The target was ClpS, the bacterial ATP-dependent Clp protease adapter protein.

Target sequence: MPNDPEEKEGRQGDLATERERKVEKARRYKVVFHNDDYTTMEFVVLVLMKFFHRTETEATHIMLSVHHRGHGVAGVYTKDVAETKVAQVQDFAKEHGMPLRLTAEPE

Starting nanobody, with residues numbered sequentially along the chain: EVQLVESGGRLVRTGGSLRLSCAASGFTVNSGFMGWFRQAPGKEREVVAAIARSRGYTWHADFVKGRFTISRDNAKNTVYLQMNSLKPEDTAVYYCAALRFIAGREVKWYWGQGTQVTVSS

The predicted pose of the binder on its target:
Amino acid sequence: MPNDPEEKEGRQGDLATERERKVEKARRYKVVFHNDDYTTMEFVVLVLMKFFHRTETEATHIMLSVHHRGHGVAGVYTKDVAETKVAQVQDFAKEHGMPLRLTAEPE
Amino acid sequence: EVQLVESGGRLVRTGGSLRLSCAASGFTVNSGFMGWFRQAPGKEREVVAAIARSRGYTWHADFVKGRFTISRDNAKNTVYLQMNSLKPEDTAVYYCAALRFIAGREVKWYWGQGTQVTVSS
């Protein structure tokens, strides 16, 4: 079981890198759908399948959470990806006359 | 009673075309969300295309990029999937499905029996 000093140095550098990646991962953002009286249920299901790649079962469960609990989580991403998805979906909703609101919130 | 009946699946050669039909009864096809899904052996079912309500906007999965088109004929209460430039990887059972709002704020998916599409090389 040789302990190579150079290996230990490399492992310490790797550990610091892993710690930095862990910190970055811990700053994950959830994309949250918010209920309103005008966005249709089928539009929410379509958006979840189109932009968040949810199966029909997952999209239906999330849509029901939005409808019954006022909100639902579409997915968890890095901050930049979550904000991009929020912008893309809100632009799509505007094109289709839906007042759908999404937020990117820290997990 | 809500029923969806698919037809039109068959064996076709690579590059060929095929149109699937989904005849609906118990509701009108322009009143809800409808879609085509497919499932190949050993794979999870995946959405292929969808068409929504009377506004008629449609969506197609990226893997059918410009090759498949969903449409509906309200007079016949039927939804179609036009499949062009077929590839062996399109081989699957194709299902028509409808999402319906049920009283009490519940929703339900209704499914057809499936129609087999086989694309030979």
């Amino acid at each position: 079981m040789p302990n190579d000093p150079e290996e230990k140095e490399g492992r310490q550098g790797d550990l610091a890198t892993e710690r930095e990646r862990k910190v970055e991962k811990a700053r994950r953002y959830k994309v949250v759908f918010h209920n309103d009286d005008y966005t249709t249920m089928e539009f929410v299901v379509l958006v979840l399948m189109k932009f968040f790649h949810r199966t029909e079962t997952e999209a239906t469960h999330i849509m029901l959470s939005v409808h019954h609990r006022g909100h639902g989580v579409a997915g968890v991403y890095t901050k930049d990806v979550a904000e991009t998805k929020v912008a893309q979906v809100q632009d799509f909703a505007k094109e289709h006359g839906m007042p759908l609101r999404l937020t990117a919130e820290p997990e | 009673e809500v029923q969806l009946v698919e037809s039109g699946g068959r064996l076709v050669r690579t590059g060929g075309s095929l149109r699937l039909s989904c005849a609906a009864s118990g509701f009108t096809v322009n009143s809800g969300f409808m879609g085509w899904f497919r499932q190949a052996p050993g794979k999870e079912r995946e959405v292929v295309a969808a068409i929504a309500r009377s506004r008629g906007y449609t969506w197609h999965a990226d893997f059918v990029k410009g090759r498949f088109t969903i449409s509906r004929d309200n007079a016949k209460n039927t939804v179609y999937l036009q499949m062009n430039s077929l590839k062996p990887e399109d081989t699957a059972v194709y299902y028509c499905a409808a999402l319906r709002f049920i009283a009490g704020r519940e929703v339900k998916w209704y499914w057809g029996q499936g129609t087999q599409v086989t694309v030979s090389s």

All structures and binding outcomes here were predicted by computation, and none was measured.

The first variant combined F33I and W109F, and was annotated as lowering predicted affinity. In the starting binder, Phe33 in CDR1 lay against the target's Glu42, Leu46 and Met49, while Trp109 in CDR3 rested on target Glu56 and hydrogen-bonded to Thr60. The variant could not be placed reliably on ClpS, and the loss could not be divided between the edits. The starting design remained the current lead.

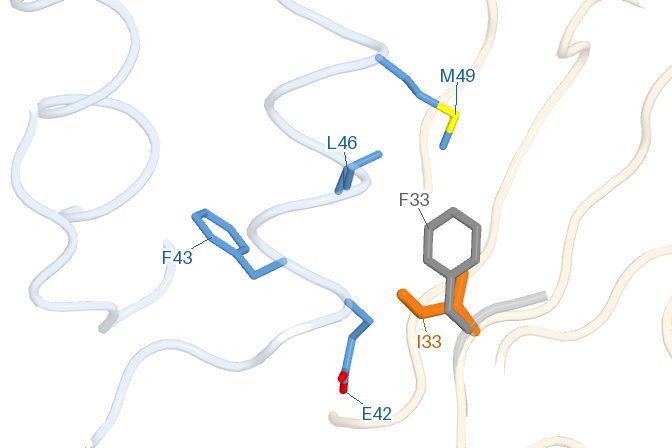
F33I overlaid on the earlier pose, with the old side chain gray, the new one orange, and target Glu42, Phe43, Leu46 and Met49 blue. Each close-up shows one of several predicted models, with close polar atoms joined by dashes; the discussion ignores those that don't recur across predictions.

Our model estimated that F101L, in CDR3, diminished binding. The binder's Phe101 had packed against target Met41, and with leucine no dependable pose emerged. Aromatic rings pair well with methionine's polarizable sulfur, an interaction that leucine may have been unable to replace.

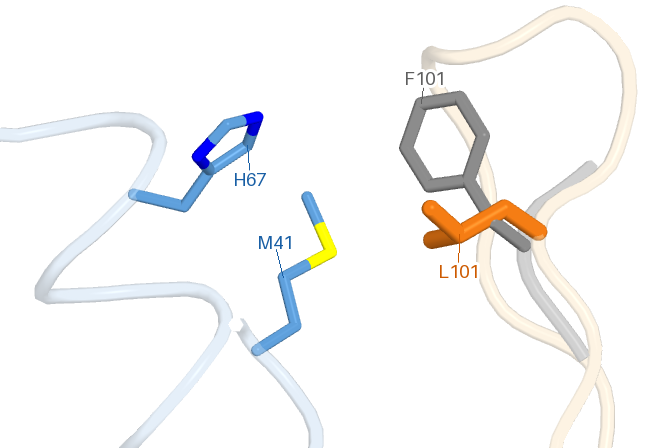
F101L overlaid on the earlier pose, beside target Met41 and His67.

Once Y57F and W59Y were made in CDR2, the binder was predicted to grip ClpS more tightly than the current lead did. Binder residue 57 kept target His96 and exchanged Leu46 for Phe43. Residue 59 kept target Leu46 but let go of Lys50, and the binder's Arg53 stopped packing against target Glu42. Shedding a hydroxyl may have suited ring 57 to its nonpolar neighbors, though neither edit was tested alone. Both were carried forward.

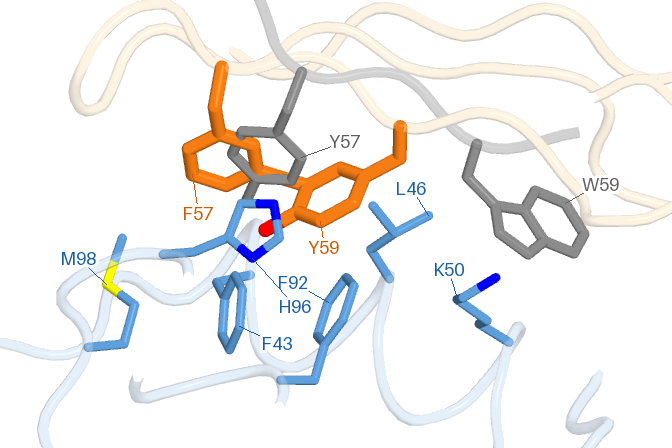
Y57F and W59Y among target Phe43, Leu46, Lys50, Phe92, His96 and Met98.

The G104S variant probably bound about as strongly as the current lead, according to the prediction. Gly104 in CDR3 had no steady partner, and serine only grazed target His67. The neighboring binder residue, Arg105, gained a hydrogen bond to target His68, but such bonds often add little where water competes for them. The edit was not kept.

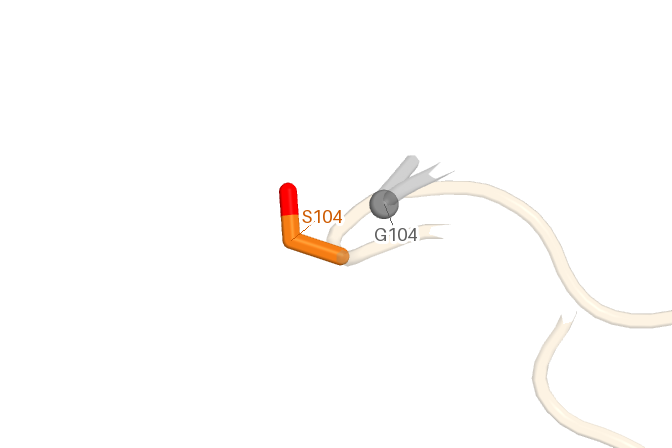
G104S, with no target residue near enough to be drawn.

One would expect the W109F variant, compared with the current lead, to bind far more weakly. The binder's Trp109 had offered a broad ring to target Glu56 and a hydrogen bond to Thr60. Phenylalanine is smaller and has no side-chain donor, which plausibly accounted for the loss, although the variant gave no trustworthy pose to inspect.

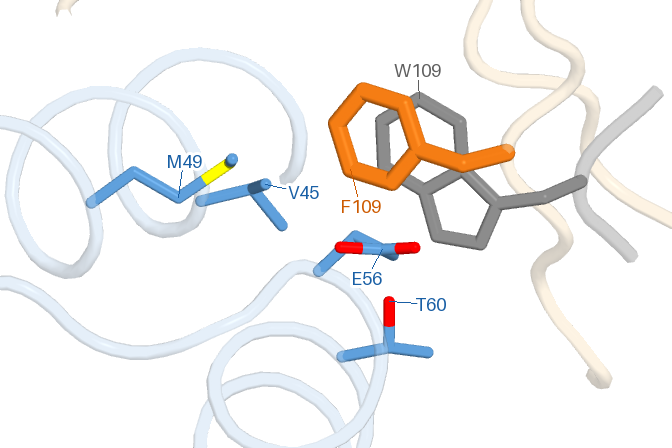
W109F with target Val45, Met49, Glu56 and Thr60.

For S54G, in CDR2, the computed annotation was strongly affinity-enhancing. The binder's Ser54 had only brushed target Thr40 and Met98, and glycine made no steady contact. The gains appeared nearby: binder Ala52 and Phe57 now packed against target Glu42, and binder Arg53 formed a backbone hydrogen bond to it, while binder Phe33 lost target Leu46. Glycine's small size and backbone freedom may have let the loop settle around Glu42. This variant became the current lead.

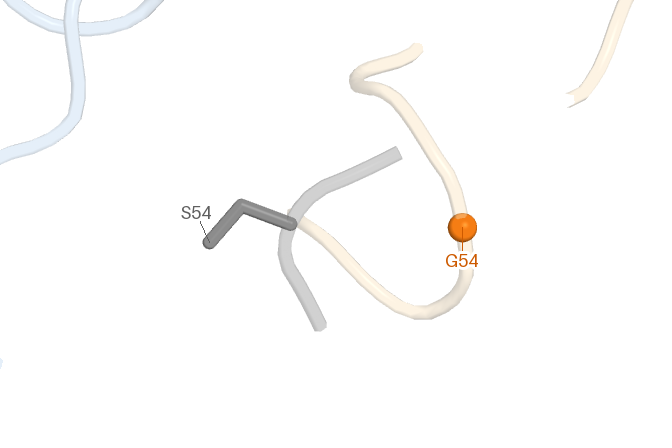
S54G, with the old binder overlaid on the new pose and no target residue close enough to draw.

Our model estimated that L99I and F101H together, both in CDR3, greatly diminished binding. Binder Leu99 had rested on target Val45, whereas isoleucine, which branches closer to the backbone, merely skimmed Thr60. Phe101 in the current lead reached target Met41 and Glu42, but the more polar histidine kept only Met41. The CDR2 contacts with Glu42 that had arrived with S54G also vanished. Either edit could have been responsible, and both were dropped.

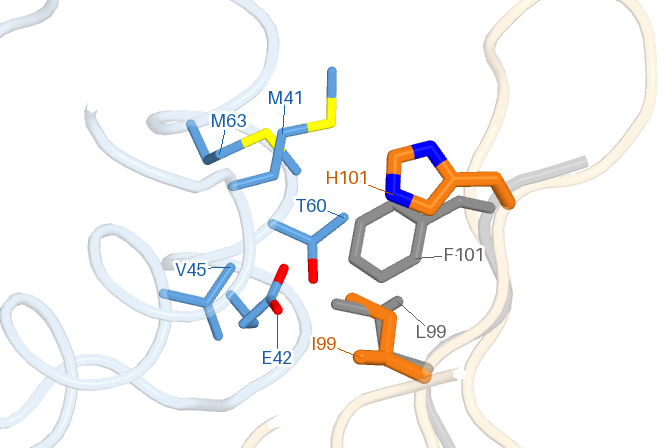
L99I and F101H near target Met41, Glu42, Val45, Thr60 and Met63.

With F57I in place, the binder was predicted to hold the target far more loosely than the current lead did. Its Phe57 had spanned target Glu42, Phe43, Leu46 and His96, of which isoleucine retained only His96. Binder Ala52 and the Arg53 backbone also released Glu42, and binder Trp109 lost a hydrogen bond to the backbone of target Glu56. New packing by binder Phe33 and Arg105 did not compensate. The flat ring seemed both to cover this patch and to support the surrounding loop.

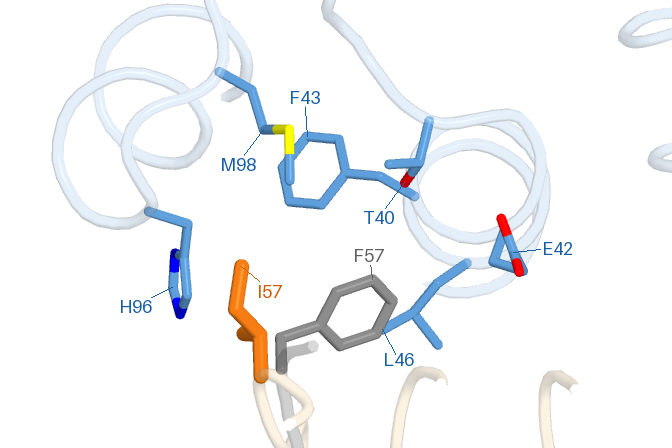
F57I with target Thr40, Glu42, Phe43, Leu46, His96 and Met98.

The W109F variant, now built on the lead containing Gly54, probably bound much less strongly, as modelled. Phenylalanine lay against target Val45, Met49 and Glu56, but tryptophan's hydrogen bonds to Thr60 and the Glu56 backbone were gone. So were the framework salt bridges from binder Arg45 to target Glu56 and from binder Asp62 to target Lys50. Extra nonpolar contact was apparently a poor exchange for these polar links.

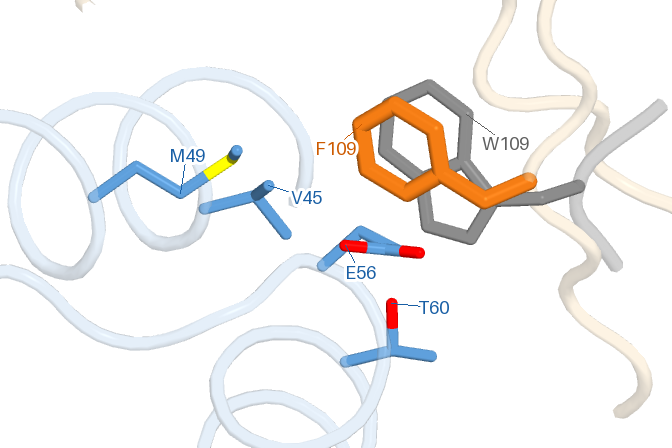
W109F beside target Val45, Met49, Glu56 and Thr60.

One would expect the F101R variant to bind more weakly than the current lead. Where the binder's phenylalanine had pressed against target Met41 and Glu42, arginine scarcely reached Met41 and formed no salt bridge with Glu42. Binder Ala52 and the Arg53 backbone lost Glu42 as well, although binder Arg105 gained contacts with target His68. A nearby acid evidently did not make a flexible, positive side chain a substitute for the ring.

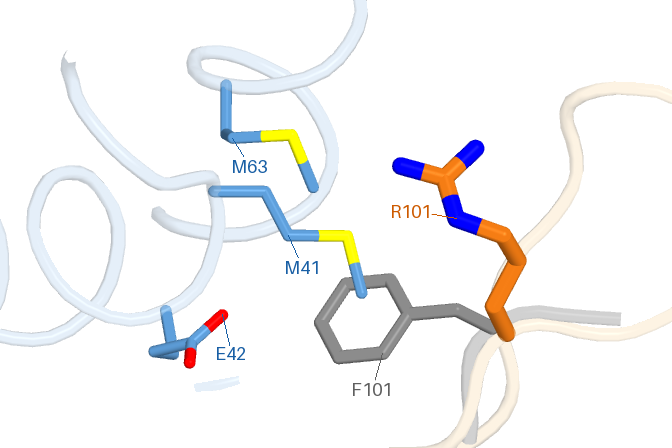
F101R near target Met41, Glu42 and Met63.

The predicted annotation for F33N was strongly affinity-reducing. In the current lead, Phe33 packed only against target Glu42, yet with asparagine the binder had no reliable placement. A small amide probably could not fill the space the ring occupied, which suggested that a residue with few partners can still matter greatly.

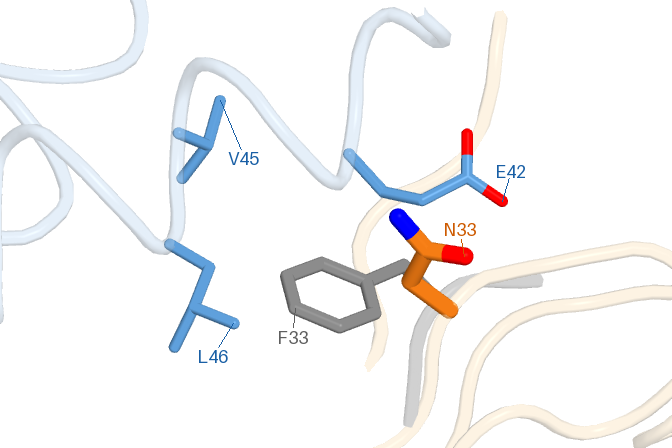
F33N overlaid on the earlier pose, with target Glu42, Val45 and Leu46.

Our model estimated that F33R sharply diminished binding. Arginine could in principle have paired with target Glu42, the residue that binder Phe33 had leaned on, but no convincing complex was obtained. Taken with the asparagine result, this pointed to a need for nonpolar ring surface at position 33.

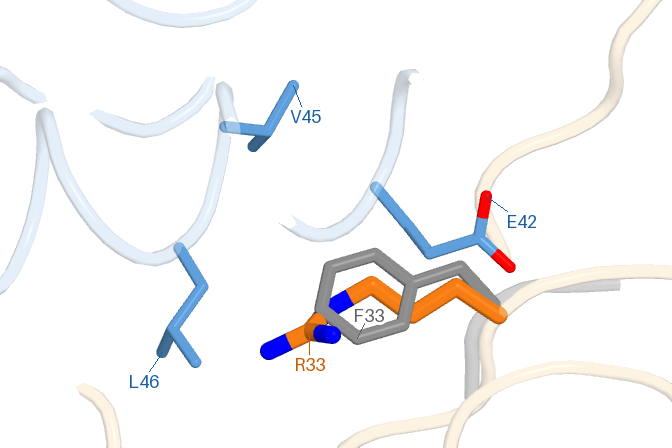
F33R overlaid on the earlier pose, with target Glu42, Val45 and Leu46.

Once Y59L was made, the binder was expected to grip more loosely than the current lead. Its Tyr59 had touched target Leu46 and Lys50, and leucine kept both while adding Phe92. However, binder Ala52, Phe57 and the Arg53 backbone all lost their hold on target Glu42. The cost may therefore have come from a shift in CDR2 that outweighed the local gain.

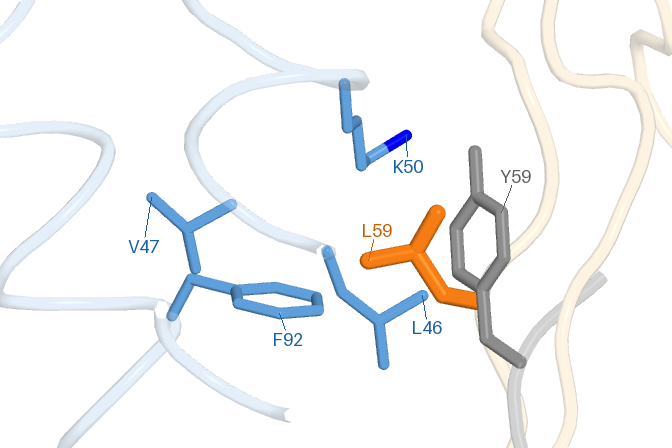
Y59L among the target's Leu46, Val47, Lys50 and Phe92.

The F101L variant, this time made from the lead with the edited CDR2, probably bound far less strongly, by the computed estimate. Leucine retained target Met41 but lost the ring's contact with Glu42, and no other contact changed. Together with the arginine result, this suggested that position 101 needed phenylalanine's breadth as well as its nonpolar character.

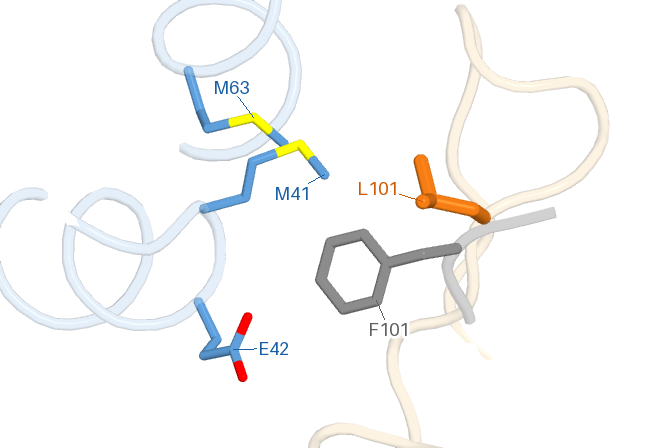
F101L beside target Met41, Glu42 and Met63.

One would expect the G32A variant to bind more tightly than the current lead. Neither glycine nor alanine at this CDR1 position touched the target steadily, so the contacts did not explain the gain. Alanine restricts the backbone and might have steadied the binder's adjacent Phe33, but that was conjecture. The edit joined the current lead.

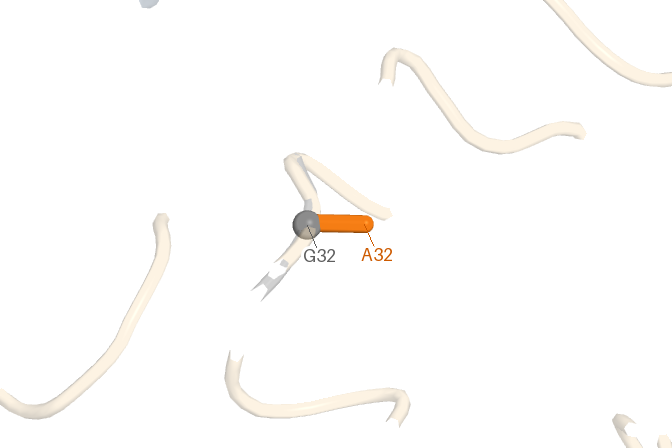
G32A, with no target residue within drawing distance.

The pair F57T and F101M was annotated as greatly reducing predicted affinity. Binder Phe57 had covered target Glu42, Phe43 and Leu46, whereas threonine reached only His96. Methionine at binder position 101 kept target Met41 but lost Glu42, as did binder Ala52 and the Arg53 backbone. The result matched earlier losses of either ring, although the share of each edit was unknown. Neither was kept.

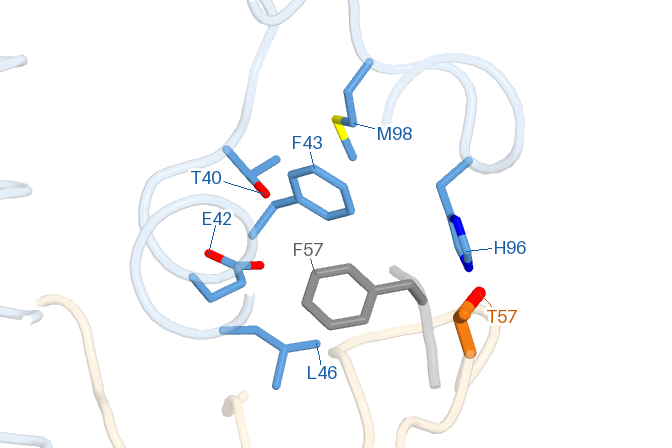
F57T with target Thr40, Glu42, Phe43, Leu46, His96 and Met98.

Our model estimated that Y59W with W109F greatly diminished binding. Tryptophan at binder position 59 touched the same target residues as tyrosine now did: Leu46, Lys50 and Phe92. Binder Phe109 still rested on target Glu56, but the hydrogen bonds at that position and the framework salt bridges were again lost. This resembled W109F alone, making it the likelier cause, while the effect of Y59W remained unresolved.

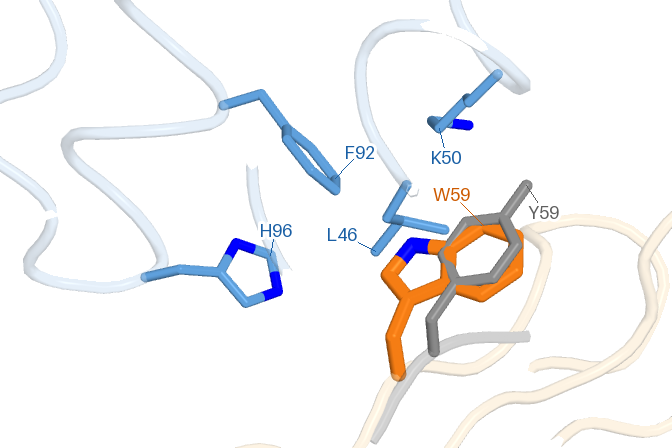
Y59W among target Leu46, Lys50, Phe92 and His96.

The best design overall carried G32A, S54G, Y57F and W59Y. It had a confidently modelled interface and was predicted to bind far more strongly than the start.

Final sequence: EVQLVESGGRLVRTGGSLRLSCAASGFTVNSAFMGWFRQAPGKEREVVAAIARGRGFTYHADFVKGRFTISRDNAKNTVYLQMNSLKPEDTAVYYCAALRFIAGREVKWYWGQGTQVTVSS

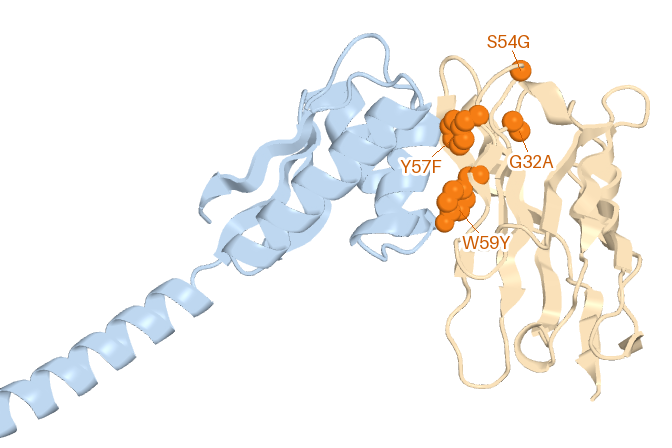
The final complex, with ClpS pale blue, the binder pale orange and the side chains that differ from the start as orange spheres.

The predictions favored a binder that surrounded target Glu42 and covered the nonpolar helical surface beside it with rings. That meant phenylalanine at binder positions 33, 57 and 101, with Phe57 extending to target Phe43 and Leu46, and Phe101 to Met41. Binder Ala52 and Arg53 completed the hold on Glu42 through packing, a backbone hydrogen bond and a salt bridge. Glycine at 54 and alanine at 32 were preferred despite having no steady target contact, and tyrosine at 59 fared better than leucine against target Leu46 and Lys50.

The other favored anchor was the binder's Trp109, a large ring able to hydrogen-bond at target Glu56 and Thr60. It was accompanied by salt bridges from binder Arg45 and Asp62, and by aliphatic packing from Leu99 and Val107. The predictions argued against phenylalanine at 109, against the aliphatic, polar or charged replacements tried for the rings around Glu42, and against trading the CDR2 hold on Glu42 for added contacts elsewhere.